# Shaping a nanobody against a PqqD family protein

The target, a bacterial PqqD family protein: MEVNLNPTEARVNIPGDVLFHELDGEAVLLNLQTGKYFGLDPMGTRIWQYLVEYGSPGTVYNKLLEEYDVDAERLRADLLALVDQLEAHGLIRLDPSLDNHESKA

The starting nanobody: QVQLQESGGGLVQAGGSLRLSCAASGQTDNIISMGWFRQAPGKEREFVALIFTKDNTAYYADSVQGRFTISRDNAETTVYLQMNSLKPEDTAVYYCAAYPGSSGGYRELLPYWGQGTQVTVSS

Folding the sequences together gives this model.
Amino acid sequence: MEVNLNPTEARVNIPGDVLFHELDGEAVLLNLQTGKYFGLDPMGTRIWQYLVEYGSPGTVYNKLLEEYDVDAERLRADLLALVDQLEAHGLIRLDPSLDNHESKA
Amino acid sequence: QVQLQESGGGLVQAGGSLRLSCAASGQTDNIISMGWFRQAPGKEREFVALIFTKDNTAYYADSVQGRFTISRDNAETTVYLQMNSLKPEDTAVYYCAAYPGSSGGYRELLPYWGQGTQVTVSS
Repeated sequence: MEVNLNPTEARVNIPGDVLFHELDGEAVLLNLQTGKYFGLDPMGTRIWQYLVEYGSPGTVYNKLLEEYDVDAERLRADLLALVDQLEAHGLIRLDPSLDNHESKA
Repeated sequence: QVQLQESGGGLVQAGGSLRLSCAASGQTDNIISMGWFRQAPGKEREFVALIFTKDNTAYYADSVQGRFTISRDNAETTVYLQMNSLKPEDTAVYYCAAYPGSSGGYRELLPYWGQGTQVTVSS
């Protein structure tokens, strides 16, 4: 799968039947329809919380770069991988953005 | 490596009560939540209630909120489902589920399932 993280490219929506539970900076997501769990470490938990709050992977990316002292390319890859996994497990839905976007070569 | 033993099912009249139990054995130290799902004939399995072992936070399906109470025994890895004001619509096989924790990253966690216990609510 080819993943292209563009800060303005997608909107994230959370299905109403996804349960979030956080303890000690880590979290689990429960799909109430299937009974399946998805575990998140501290970084994944922060990404989830920002996705819920801002709905934009691009905004989440910028917030995380400001908050953590990490390599930008590594963060982009980790964010895209998590978003792909969350969508694949039915824990988020991605809608195309109506905004213009520019791909990074 | 975790075994779940359910008990407490049976036949009860509408308006009555039942208490289900689920005892976990084996490698239970890594269980972060336990709960109940149910499946009526011809329907998909649906969530009923879940309790987290660390903080005892409980969650309920809308259809049972206020009528069912999930709880656990701190001394044993056992969860209970107190079912009050039962309705014929509650008739189903009730399955216990136990969820192990994760050691990092992001990944699907698969629960352990019990064998199920039948609850039948008559008019």

The site lies mostly on the target's strands, including H21, V28, L30 and the stretch from G35 to L40, with helix residues L82 and H89 alongside. The nanobody's CDR2 loop gathers around target H21, while CDR3 pairs with the backbone of target Y37 and G39.

Residues are numbered sequentially along each chain, not by an antibody scheme. All structures and outcomes here are computed, not measured.

## 1. L50->Q + F52->D + T57->V

In CDR2, L50 rests on target Y37, T57 on target H21, and F52 on both of these and V28. Predicted affinity falls, so the starting design remains the parent, the best design so far.

Q50 shifts to target L30, D52 reaches only H21, and V57 has no stable partner. Putting polar groups against the largely hydrophobic V28 and Y37 is a likely cost.

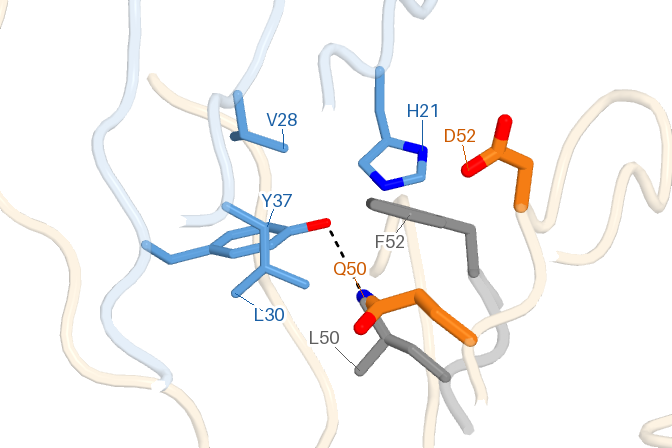
F52->D and L50->Q near target H21, V28, L30 and Y37, with old side chains gray, new ones orange and target residues blue. The close-ups each come from a single predicted structure, whose polar contacts are dashed; the description keeps to bonds found in a majority of the models.

## 2. D55->L + Y59->M + E108->T

CDR2's D55 and Y59 hydrogen-bond to target H21, while CDR3's E108 touches target H89 and forms a salt bridge with K36. Computed binding goes down sharply.

No reliable bound structure emerges. The new side chains cannot reproduce those polar bonds, which may explain the drop.

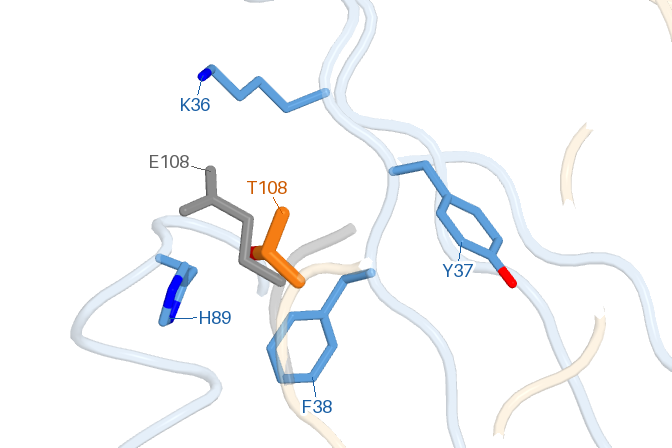
E108->T beside target K36, Y37, F38 and H89.

## 3. S33->V + F52->N + Y99->I

These residues, one from each CDR, converge on target Y37: S33 through a hydrogen bond, F52 and Y99 through packing. The combination is predicted to be very harmful.

The nanobody's placement is too uncertain to read contacts. Removing two rings and a serine hydroxyl together plausibly leaves Y37 poorly supported.

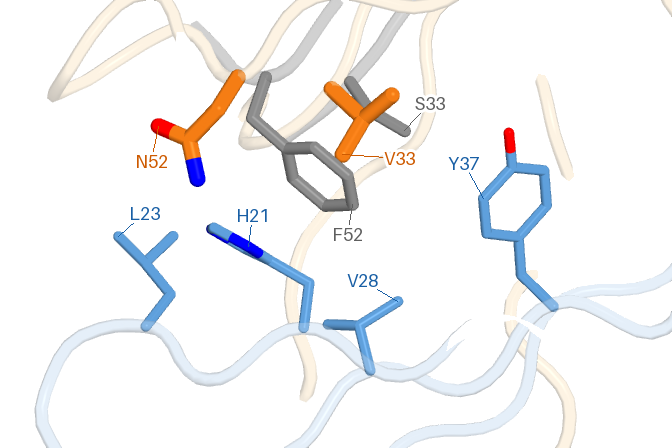
F52->N and S33->V with target H21, L23, V28 and Y37.

## 4. Y99->M

In CDR3, Y99 lies against target Y37 and hydrogen-bonds to the backbone of G35. Predicted affinity holds steady, and the parent stays.

M99 loses the bond but still meets Y37, suggesting that a flexible hydrophobic side chain is enough here.

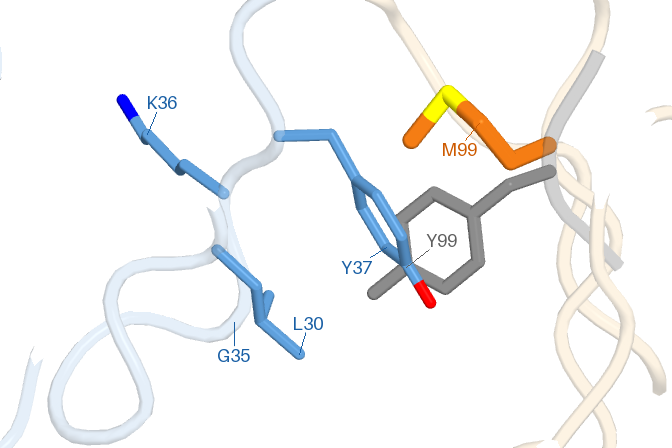
Y99->M among target L30, G35, K36 and Y37.

## 5. D55->Y + Y59->M + Y99->F

Binder D55 and Y59 make hydrogen bonds to target H21, and Y99 makes one to target G35. With all three replaced, computed binding goes down.

The modelled complex is unreliable. Since Y99's bond was dispensable in variant 4, suspicion falls on the CDR2 pair.

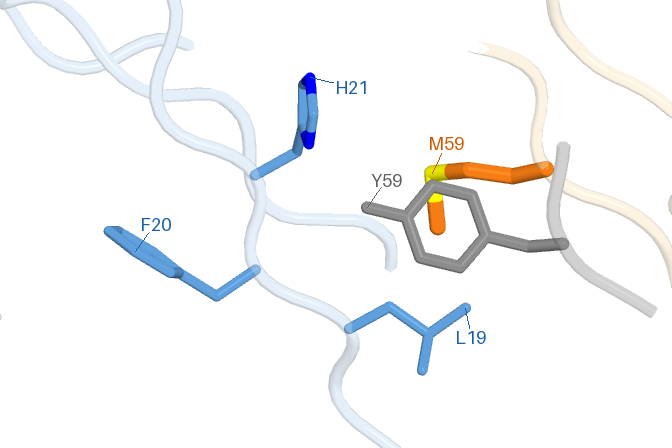
Y59->M next to target L19, F20 and H21.

## 6. R107->D

CDR3's R107 pairs backbone to backbone with target G39. Reversing its charge is predicted to be harmless, though it brings no gain and is not kept.

D107 makes the same hydrogen bond, probably because main-chain pairing asks little of the side chain.

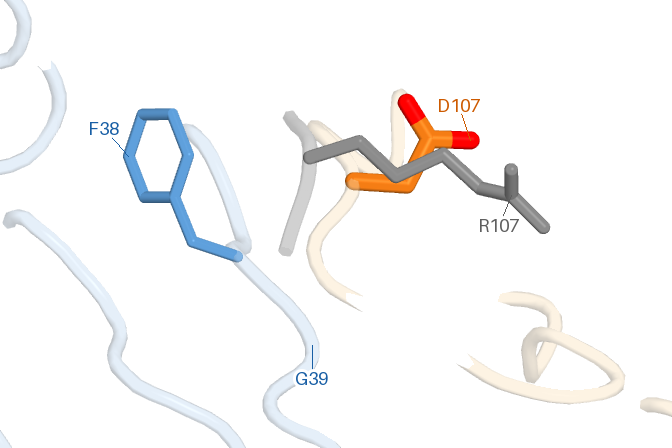
R107->D alongside target F38 and G39.

## 7. P100->L

P100, in CDR3, has no lasting contact with the target. Computed binding stays level, leaving the parent in place.

L100 finds no partner either. Binder E108 and L109 now touch target F38, apparently to little effect.

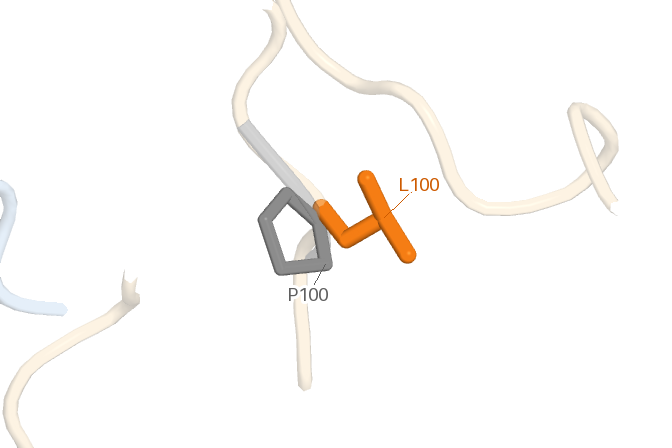
P100->L, with no target residue close enough to draw.

## 8. G105->D

The backbone of CDR3's G105 hydrogen-bonds to target D41. Predicted affinity hardly moves, and glycine stays.

D105 gives up that bonding and only grazes target G39, so the link to D41 seems dispensable.

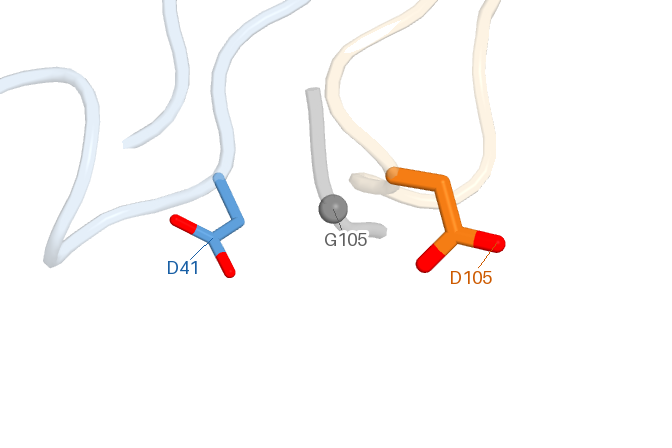
G105->D near target D41.

## 9. L109->I

L109 in CDR3 bonds to the backbone of target Y37 and leans on Y37 and G39. The swap is predicted to be neutral and is not adopted.

I109 retains both interactions with Y37 but loses G39. The backbone bond may matter more than the side chain's shape.

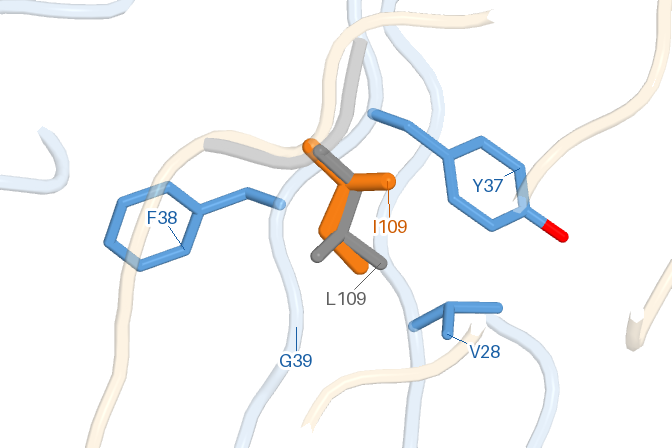
L109->I with target V28, Y37, F38 and G39.

## 10. R107->S

Binder R107 holds target G39 through its main chain alone. With serine, computed binding is essentially unchanged, and the parent stands.

The bond survives again. Positive, negative and small polar residues all serve, suggesting that this side chain contributes little.

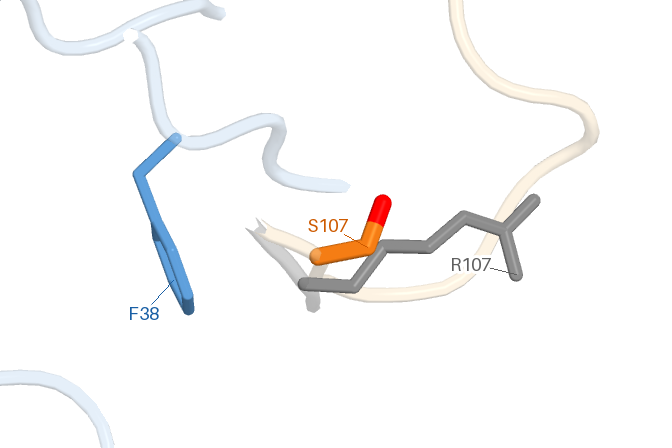
R107->S beside target F38.

## 11. I32->L + F52->V + D55->W

CDR1's I32 touches target Y37. In CDR2, F52 spans target H21, V28 and Y37, and D55 bonds to H21. Together the mutations are predicted to be harmful.

L32 moves to target L23 and V28, V52 keeps only H21, and W55 just brushes E22. Binder K54 loses its salt bridge to target D24, and binder Y59 its hydrogen bond to H21. CDR2 appears to loosen as a whole, though no single mutation can be blamed.

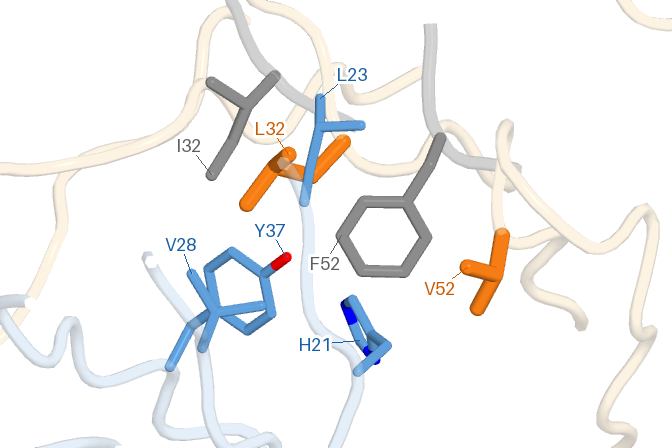
F52->V and I32->L near target H21, L23, V28 and Y37.

## 12. S102->L + R107->D + L110->E

Within CDR3, S102 skims target G39, R107 pairs with the G39 backbone, and L110 has no regular partner. Predicted affinity rises, and this variant becomes the parent.

L102 settles against target V28, Y37 and G39, while E110 reaches target K36. D107 makes only glancing contacts, but binder P100 gains a backbone hydrogen bond to Y37.

Leucine suits the hydrophobic patch, and glutamate complements the lysine's charge. Because R107->D alone was neutral, these two are the likelier contributors, although neither is tested separately.

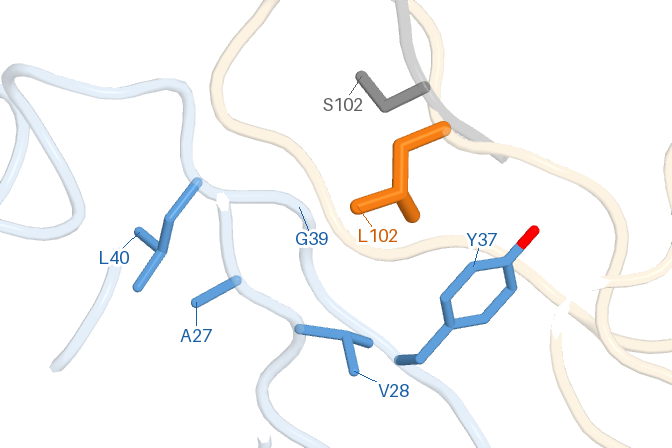
S102->L among target A27, V28, Y37, G39 and L40.

## 13. L109->G

In the new parent, L109 sits against target Y37 and bonds to its backbone. Computed binding goes up, and the glycine is carried forward.

G109 keeps just the backbone bond, while binder L102 trades target V28 for F38. Isoleucine preserved the bulk here and changed little in the earlier parent. Removing that bulk may give the newly added L102 room to settle.

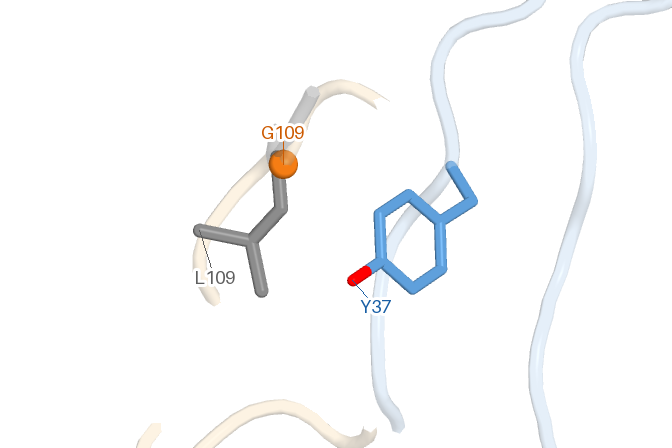
L109->G next to target Y37.

## 14. G105->P

Binder G105 now makes only faint contact with target G39. Proline is predicted to be helpful and joins the parent.

P105 rests on target D41, and neighboring binder Y106 gains a backbone hydrogen bond with G39. Proline restricts the backbone far more than glycine or the aspartate tried earlier, so it may hold the loop in a shape suited to pairing.

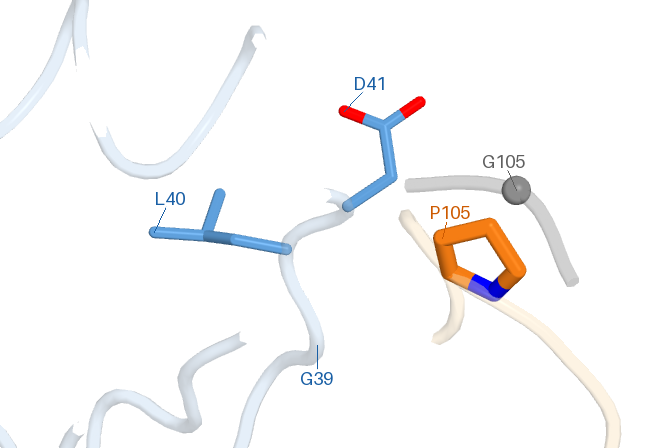
G105->P beside target G39, L40 and D41.

## 15. P111->L

Further along CDR3, P111 lies against target G35. Predicted affinity falls steeply, so the proline stays.

L111 still touches G35, but binder Y99 loses its hold there, and framework R45 loses its hydrogen bond to the backbone of target T34. Proline probably sets the local geometry, since losing Y99's bond was tolerated before.

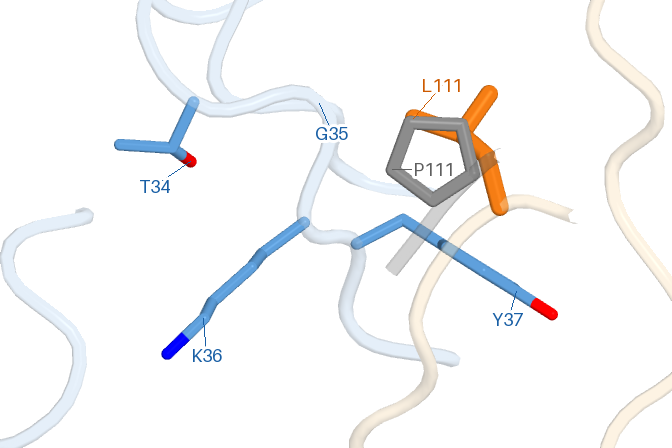
P111->L with target T34, G35, K36 and Y37.

## 16. Y99->M

In this parent, Y99 contacts target L30, G35 and Y37 and hydrogen-bonds to the G35 backbone. Computed binding is about the same, and tyrosine is retained.

M99 keeps L30 and Y37 while letting go of G35. As in variant 4, hydrophobic packing seems to be this position's main job.

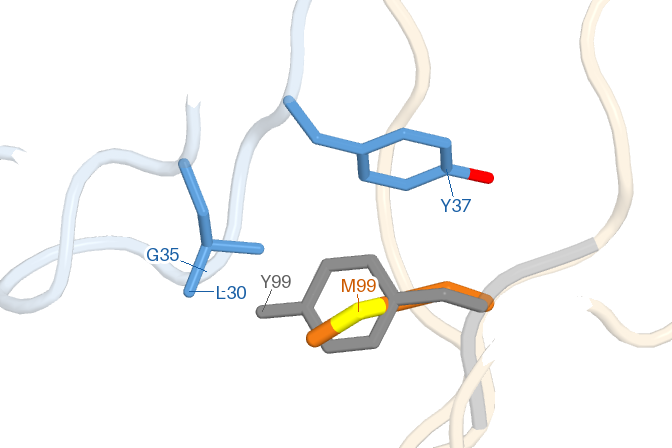
Y99->M near target L30, G35 and Y37.

## What this target wants

The best design overall is variant 14: QVQLQESGGGLVQAGGSLRLSCAASGQTDNIISMGWFRQAPGKEREFVALIFTKDNTAYYADSVQGRFTISRDNAETTVYLQMNSLKPEDTAVYYCAAYPGLSGPYDEGEPYWGQGTQVTVSS

It carries S102->L + G105->P + R107->D + L109->G + L110->E, all in CDR3, and its predicted affinity is far above the starting nanobody's.

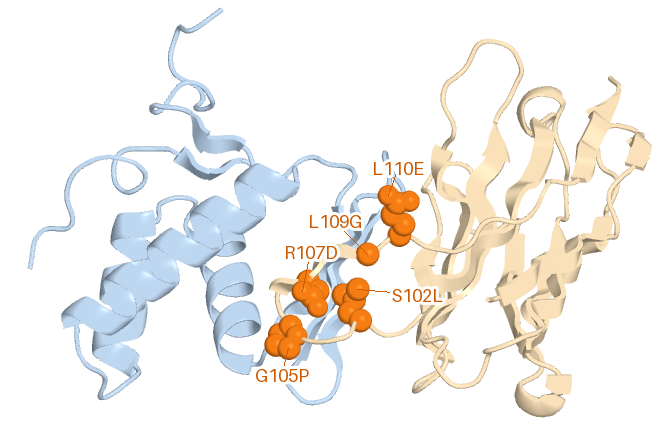
The final complex, with the target pale blue, the binder pale orange and side chains that differ from the start as orange spheres.

The predictions favor a CDR3 that runs along the target's strand, with the backbones of binder Y106 and D107 bonded to target G39, and that of G109 to Y37. Position 107 tolerates varied side chains, while loop shape appears best served by prolines at 105 and 111 and glycine at 109.

Around that pairing, the favored design places hydrophobic L102 on target Y37 and F38, aromatic Y106 against target F38 and L82, and acidic E108 and E110 near target H89 and K36. Binder position 99 accepts tyrosine or methionine.

In CDR2, the predictions favor keeping aromatic F52 and the hydrogen-bonding D55 and Y59 around target H21, although that evidence comes only from combined mutations. They argue against disrupting this cluster, stripping several contacts from target Y37 at once, or replacing binder P111 with leucine.